Engineer: The target is a FabA/FabZ beta-hydroxyacyl-(acyl-carrier-protein) dehydratase from Desulfovibrionaceae: MDLRNHIENSATTLESRDGAYTRSFCFKPDFPGFDGHFPDNPILPGVVQVLLGELSSLIGLSAEYPNKKFTLESVTRCKFLRPVKPDETLCLKFTIKAKELKYITICSLTVNGETAASYQLIFSPKADL

The starting binder is a nanobody: EVQLVESGGGLVQPGGSLRLSCAASGFTSNSVGVIGWVRRAPGKGEELVARLYTNSGDTYYADSVKGRFTISADISKNTAYLQMNSLRVEDTAVYYCARLQVDLSRYEITWIWGQGTLVTVSS

Here is the predicted structure of the unmutated complex.
């Protein structure tokens, strides 16, 4: 019962178009990520919304850089602009920017075209093993 | 669980063509919709030849094959293809198909590889 397994089972495949990547999610009321947040008013926690971006960014980075592995270093510019409720379709979009030793994914989550969250994830390649 | 089987390799003269196929079995919802072809030539490392995002159709080709090779997929047959035209001696290699997958038991993102099919380009 890993939260990441539940997320991956509810996710669409990753798509790439014109340098942008997309993935969609729809969480039912029994999704463990709502647990305790909040009784009688389930709202997807911000940390879970960022996790959607992290997992999807790792897939995109793995697809584009098959010989590299990545570690999340930091999350920046994080904003949460509306609540996300069960049964809503959540669309993640991100782009990848590679700068020297850093790989940055610029992420947004939308519901019906309305921004629910935006953030940037900064990854570093793992040391050569 | 997931098995990838390549076919269509063989001996061909320079300037010739081959079509490689990759049938997947045991493939499930763990796929993230990214497939590729990798080759390993004698004395060389592995080279990503082509990669395809199956839903959007977005493609990548190595410079060494661009304009000569075409990656495609038939999702209904769970099969990927590599059309190789204008073959050169330096295209001689073992060709592996690959799919990007999420390993849910360890939550690792890995490429799953087939056994490979030999392509020999020689006069």
């Amino acid at each position: 019962m890993d939260l990441r397994n539940h997320i991956e089972n509810s996710a669409t495949t990753l798509e790439s178009r014109d340098g942008a990547y997309t993935r969609s999610f729809c969480f039912k009321p029994d999704f463990p990520g709502f647990d305790g947040h909040f009784p009688d008013n389930p709202i997807l926690p911000g940390v879970v919304q960022v996790l959607l971006g992290e997992l999807s960014s790792l897939i995109g980075l793995s697809a584009e850089y098959p010989n590299k592995k990545f570690t999340l270093e930091s999350v920046t510019r994080c904003k949460f602009l509306r609540p996300v409720k069960p049964d809503e379709t959540l669309c993640l979009k991100f782009t990848i920017k590679a700068k020297e030793l850093k790989y940055i994914t610029i992420c947004s989550l939308t519901v019906n075209g309305e921004t629910a969250a935006s953030y940037q994830l900064i990854f570093s390649p793992k040391a050569d093993l | 669980e997931v098995q990838l089987v390549e076919s269509g390799g063989g001996l061909v003269q320079p300037g010739g063509s081959l079509r490689l196929s990759c049938a997947a079995s045991g493939f499930t919802s763990n796929s993230v919709g990214v497939i590729g072809w990798v080759r390993r030539a004698p004395g060389k490392g592995e080279e990503l030849v082509a990669r395809l995002y199956t839903n959007s159709g977005d493609t990548y080709y190595a410079d060494s094959v661009k304009g000569r090779f075409t990656i495609s997929a038939d999702i209904s047959k769970n099969t990927a293809y590599l059309q190789m035209n204008s073959l050169r001696v330096e295209d001689t290699a073992v060709y592996y198909c690959a799919r990007l997958q999420v390993d849910l038991s360890r939550y690792e993102i890995t490429w799953i590889w087939g056994q490979g099919t030999l392509v020999t380009v020689s006069s």

How does it sit?

Analyst: All structures here are modeled, so every binding effect is a prediction. Numbering is sequential along each chain, with no antibody scheme. CDR3 lies across the target's helices, with binder L100, V102, Y107 and I109 covering a largely nonpolar patch around target L55, L58, I59 and A63. Binder W111 rests on target P66. In CDR1, V32 pairs its backbone with target L14. CDR2 meets the target strand at S16, while its R51 and Y53 engage target E64 through a salt bridge and a hydrogen bond.

Engineer: With that as the template, what does the replacement S31→D do?

Analyst: It is favored by the calculation and becomes the template. Either side chain only grazes target T13, so the contacts don't explain the gain.

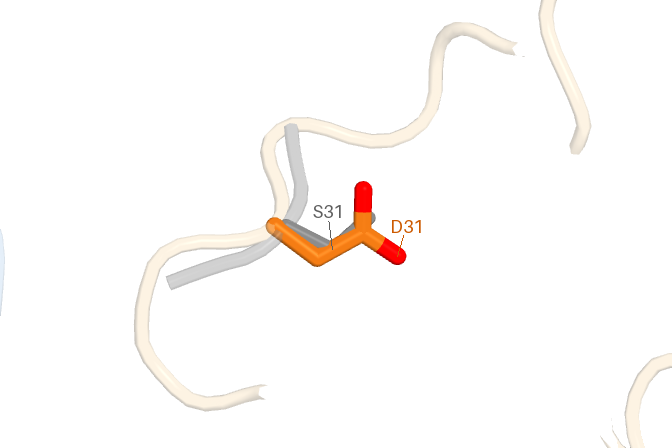
S31→D, old side chain gray and new orange, with no target residue (otherwise blue) near enough to draw. Dashes in these pictures mark polar contacts in a single prediction; the text goes by what most predictions agree on, which may be fewer bonds.

Engineer: What about V32→D + Y53→F + S56→T?

Analyst: That candidate is a far poorer predicted binder. D32 loses valine's backbone bond to target L14 and its contact with I59, while F53 lacks the hydroxyl that bonds target E64. T56 keeps serine's contacts, so the other two are likelier causes.

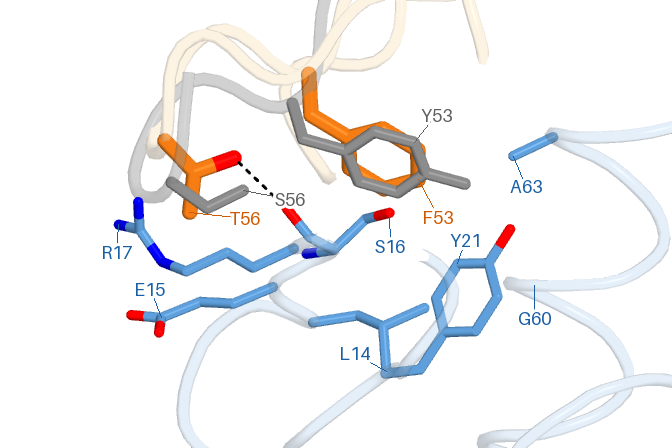
Y53→F and S56→T near target E15, S16, Y21 and A63.

Engineer: And V32→D + Y53→F + L104→T?

Analyst: It is strongly disfavored too. The same contacts disappear at binder positions 32 and 53, while T104 keeps the backbone bond to target N5. A carboxylate probably suits valine's nonpolar site badly, though that replacement isn't isolated.

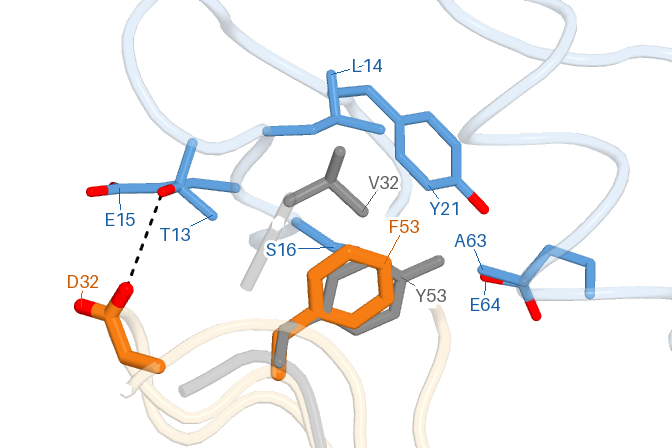
Y53→F and V32→D near target T13, L14, Y21 and E64.

Engineer: How does Y53→W fare alone?

Analyst: It is computed to be unfavorable. The larger ring adds contact with target E15 and Y21, but hydrogen bonds to target E64, T13 and, from binder V32, L14 are lost, which may outweigh that.

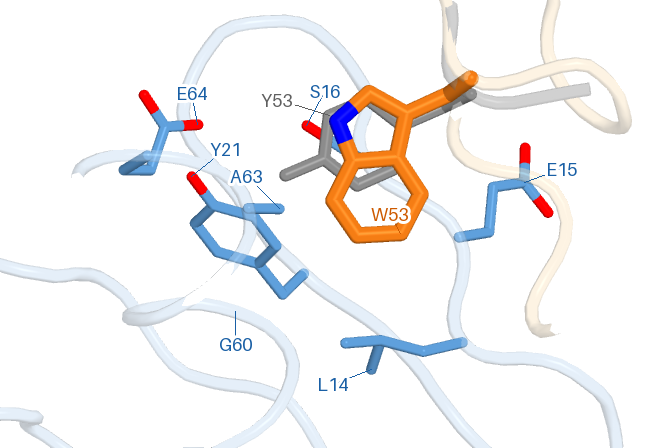
Y53→W beside target E15, Y21 and E64.

Engineer: What of D31→Q + Y53→W + L104→P + Y107→F?

Analyst: This is a better predicted binder, and all four enter the template. Q31 takes over the backbone pairing with target L14 from binder V32. F107 gives up a hydrogen bond to target E8 but reaches L58 and I59, natural partners for a nonpolar ring. P104 keeps the bond to target N5. Since W53 alone is disfavored, its companions presumably offset or accommodate it.

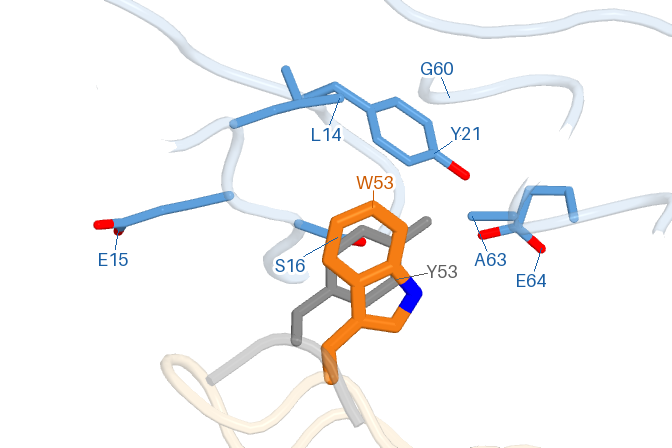
Y53→W among target L14, S16, Y21 and A63.

Engineer: What happens with W111→S?

Analyst: The calculation disfavors it. Tryptophan covers target A63 and P66 and bonds to the S62 backbone. Serine bonds to the target's P66 backbone instead, apparently too little to replace the ring's packing.

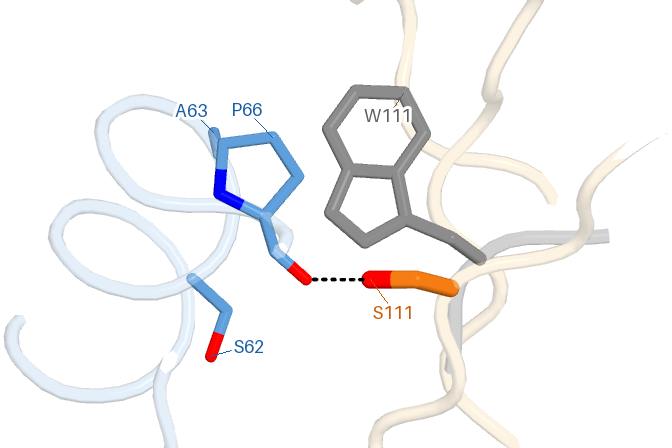
W111→S by target S62, A63 and P66.

Engineer: And D58→N?

Analyst: It gives a poorer predicted binder. The hydrogen bond to target S16 survives, so the missing negative charge may matter, with target R17 nearby.

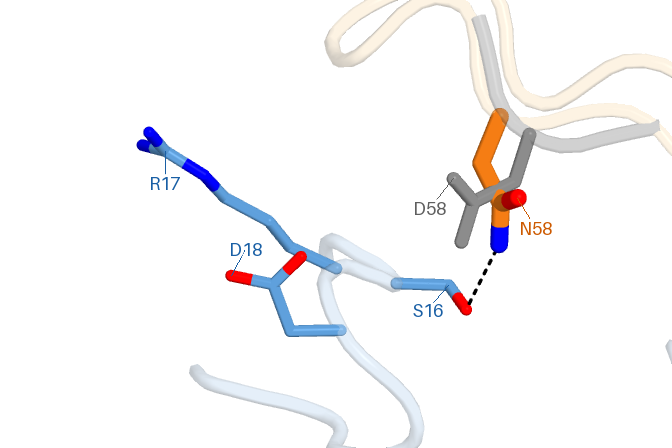
D58→N near target S16, R17 and D18.

Engineer: How about D58→S?

Analyst: That is computed to be highly unfavorable. Serine loses both the charge and the bond to target S16, and CDR1's backbone bonds to target T13 and L14 also go. Both reach and charge seem useful here.

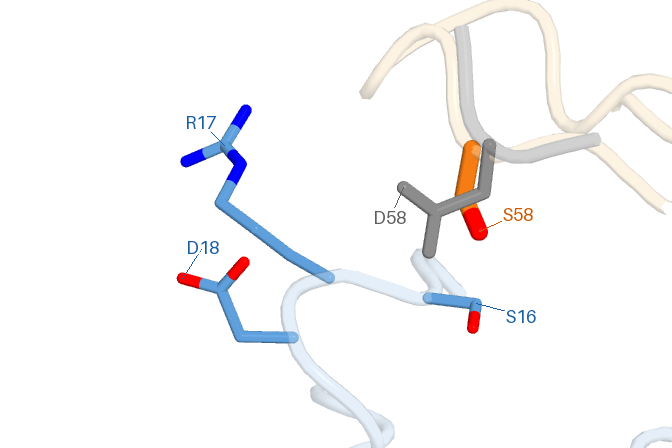
D58→S near target S16, R17 and D18.

Engineer: What does N30→D + S105→N + F107→W + W111→Y give?

Analyst: A much poorer predicted binder. N105 and W107 gain hydrogen bonds to target N5 and E8, but W107 leaves target I59, Y111 leaves target A63, and CDR1 loses its bonds to target T13 and L14. The new polar contacts apparently can't compensate, though no single replacement can be blamed.

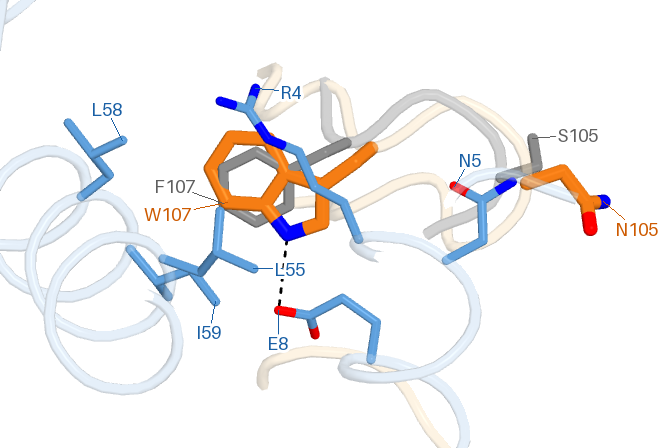
F107→W and S105→N around target N5, E8, L55 and I59.

Engineer: And V32→Y?

Analyst: It is disfavored. Tyrosine keeps target I59 and adds packing against T13 and L14, but binder N30 and Q31 lose their backbone bonds to those two residues. The bulk may displace the loop.

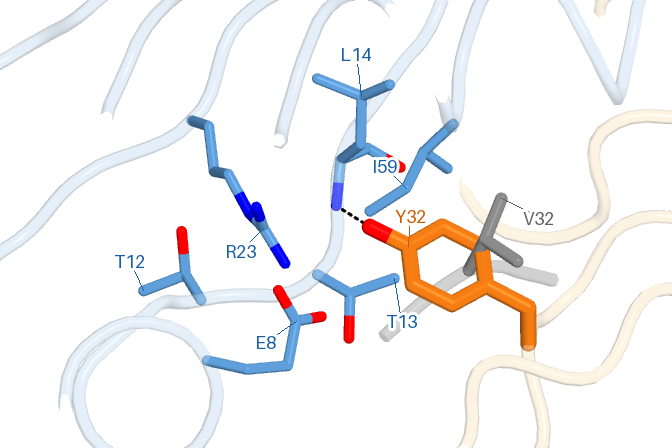
V32→Y beside target T13, L14 and I59.

Engineer: What about V102→K + P104→T + W111→E?

Analyst: The calculation strongly disfavors it. The candidate can't be placed reliably, so its contacts are unknown. Putting charges where the template covers target I59, A63 and P66 is a plausible cause.

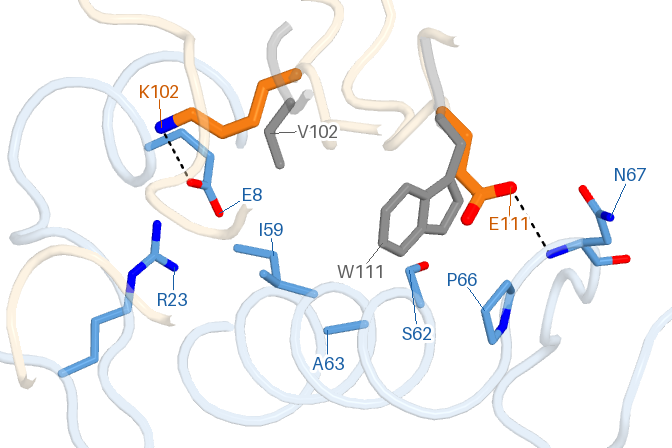
W111→E and V102→K with target E8, I59, A63 and P66.

Engineer: How does D58→S + D103→T + F107→Y + I109→A compare?

Analyst: It is a far poorer predicted binder. S58, already costly alone, again loses the bond to target S16. The small A109 no longer reaches target L58, and Y107 shifts from target I59 toward L51 and E54. Binder position 103 has no consistent contact either way.

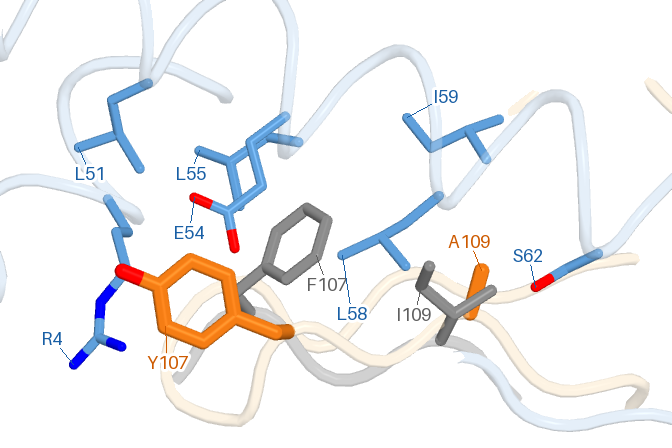
F107→Y and I109→A, the old binder laid onto the new pose, near target L55, L58 and I59.

Engineer: And W53→L + P104→S + W111→R?

Analyst: It is computed to be very unfavorable. No dependable binding geometry emerges. Removing the broad rings that cover target Y21, A63 and P66 may be responsible, but that is inferred from the template alone.

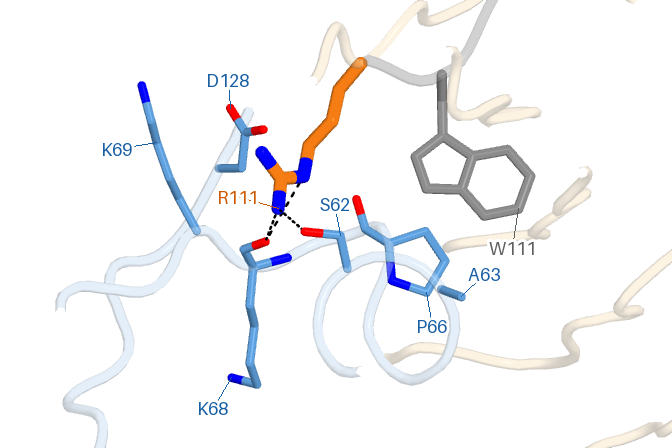
W111→R with target S62, A63, P66 and K69.

Engineer: What does F107→Y do by itself?

Analyst: It is disfavored by the calculation. Tyrosine bonds to the backbone of target L55 but loses L58 and I59. Satisfying the hydroxyl seems to draw the ring off the nonpolar patch.

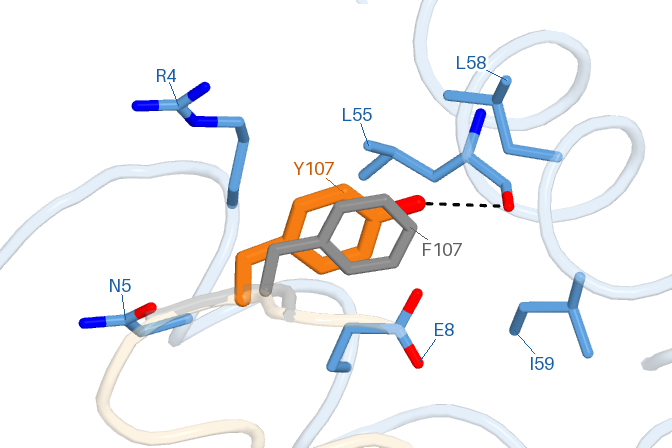
F107→Y among target E8, L55, L58 and I59.

Engineer: What about G33→S + S56→A + S105→R?

Analyst: The calculation favors this candidate, which becomes the template. A56 trades a hydrogen bond to the target's S16 backbone for packing against R17. Binder D58 also settles against both residues, and W53 gains a bond to target E64. S33 and R105 only brush the target, and P104 loses its bond to target N5. A closer CDR2 fit may explain the gain, but no replacement is isolated.

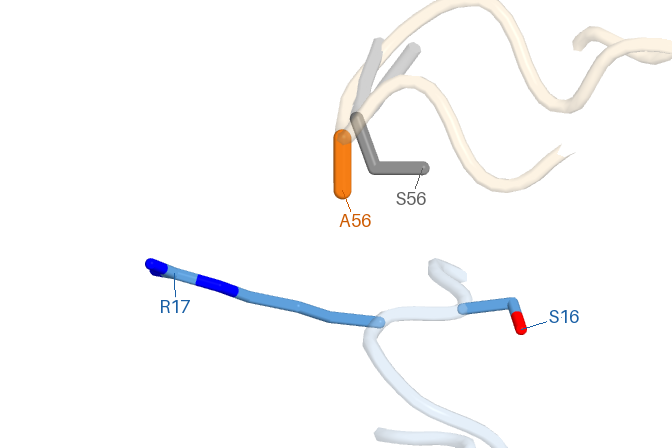
S56→A beside target S16 and R17.

Engineer: And N30→S + A56→V + R106→P?

Analyst: It is a poorer predicted binder. S30 keeps the backbone bond to target T13, and position 106 has little contact to lose. V56 adds target E15, but binder N55, D58 and W53 lose contacts with target E15, R17 and E64, respectively. Valine may crowd CDR2, or proline may strain CDR3.

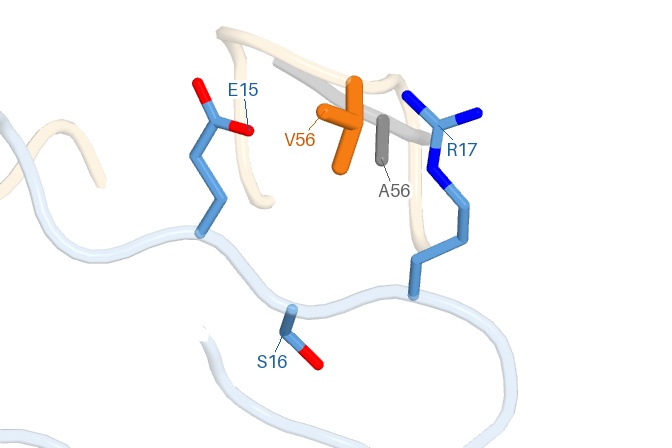
A56→V beside target E15, S16 and R17.

Engineer: How does F107→Y fare on this template?

Analyst: Again it is computed to be unfavorable. Phenylalanine contacts target R4, E8, L55, L58 and I59, whereas tyrosine merely skims N5, further suggesting that the hydroxyl fits poorly.

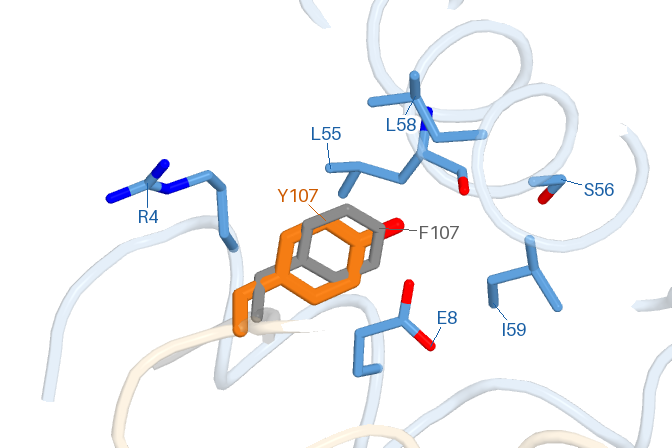
F107→Y near target R4, E8, L55, L58 and I59.

Engineer: And V32→Y here?

Analyst: It is strongly disfavored. Tyrosine gains hydrogen bonds to target E8 and R23, but binder Q31 loses its bonds to the target backbone at E8 and L14, and W53 loses its bond to target E64. On both templates, the large ring appears to disrupt CDR1's pairing.

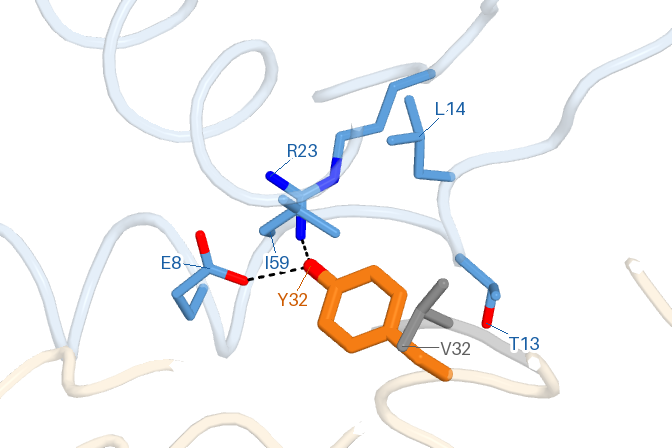
V32→Y among target E8, L14, R23 and I59.

Engineer: Which design is best overall?

Analyst: The template carrying S31→Q + G33→S + Y53→W + S56→A + L104→P + S105→R + Y107→F. It is a far better predicted binder than the start, with a confidently modeled interface: EVQLVESGGGLVQPGGSLRLSCAASGFTSNQVSVIGWVRRAPGKGEELVARLWTNAGDTYYADSVKGRFTISADISKNTAYLQMNSLRVEDTAVYYCARLQVDPRRFEITWIWGQGTLVTVSS

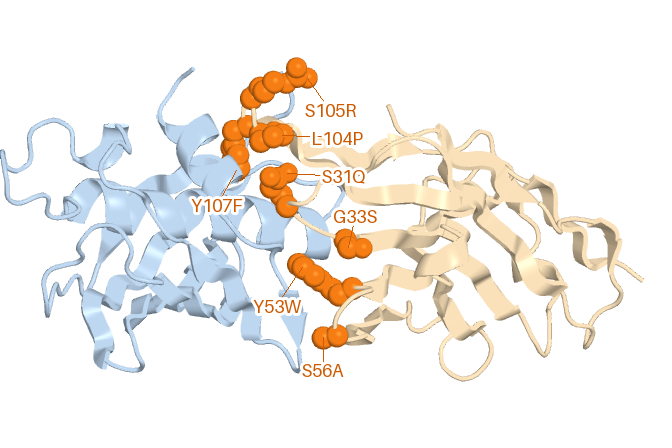
The final complex, target pale blue and binder pale orange, with side chains that differ from the start as orange spheres.

Engineer: So what does this target want from a binder?

Analyst: The predictions favor nonpolar CDR3 side chains over the target's L55, L58, I59, A63 and P66. Single replacements support phenylalanine over tyrosine at binder position 107 and tryptophan over serine at 111. L100, V102 and I109 complete that surface, though their separate contributions are untested.

In CDR2, they favor aspartate at 58 beside target S16 and R17. The best design also has R51 paired with target E64, a small A56, and W53 against target Y21, although that tryptophan is favored only in combination. In CDR1, they favor a compact, nonpolar V32 and intact backbone bonds to target T13 and L14.

They argue against a bulky ring at binder position 32, neutralizing D58, and trading nonpolar packing at 107 for a hydrogen bond. Combined replacements also suggest avoiding charges at binder positions 32, 102 and 111.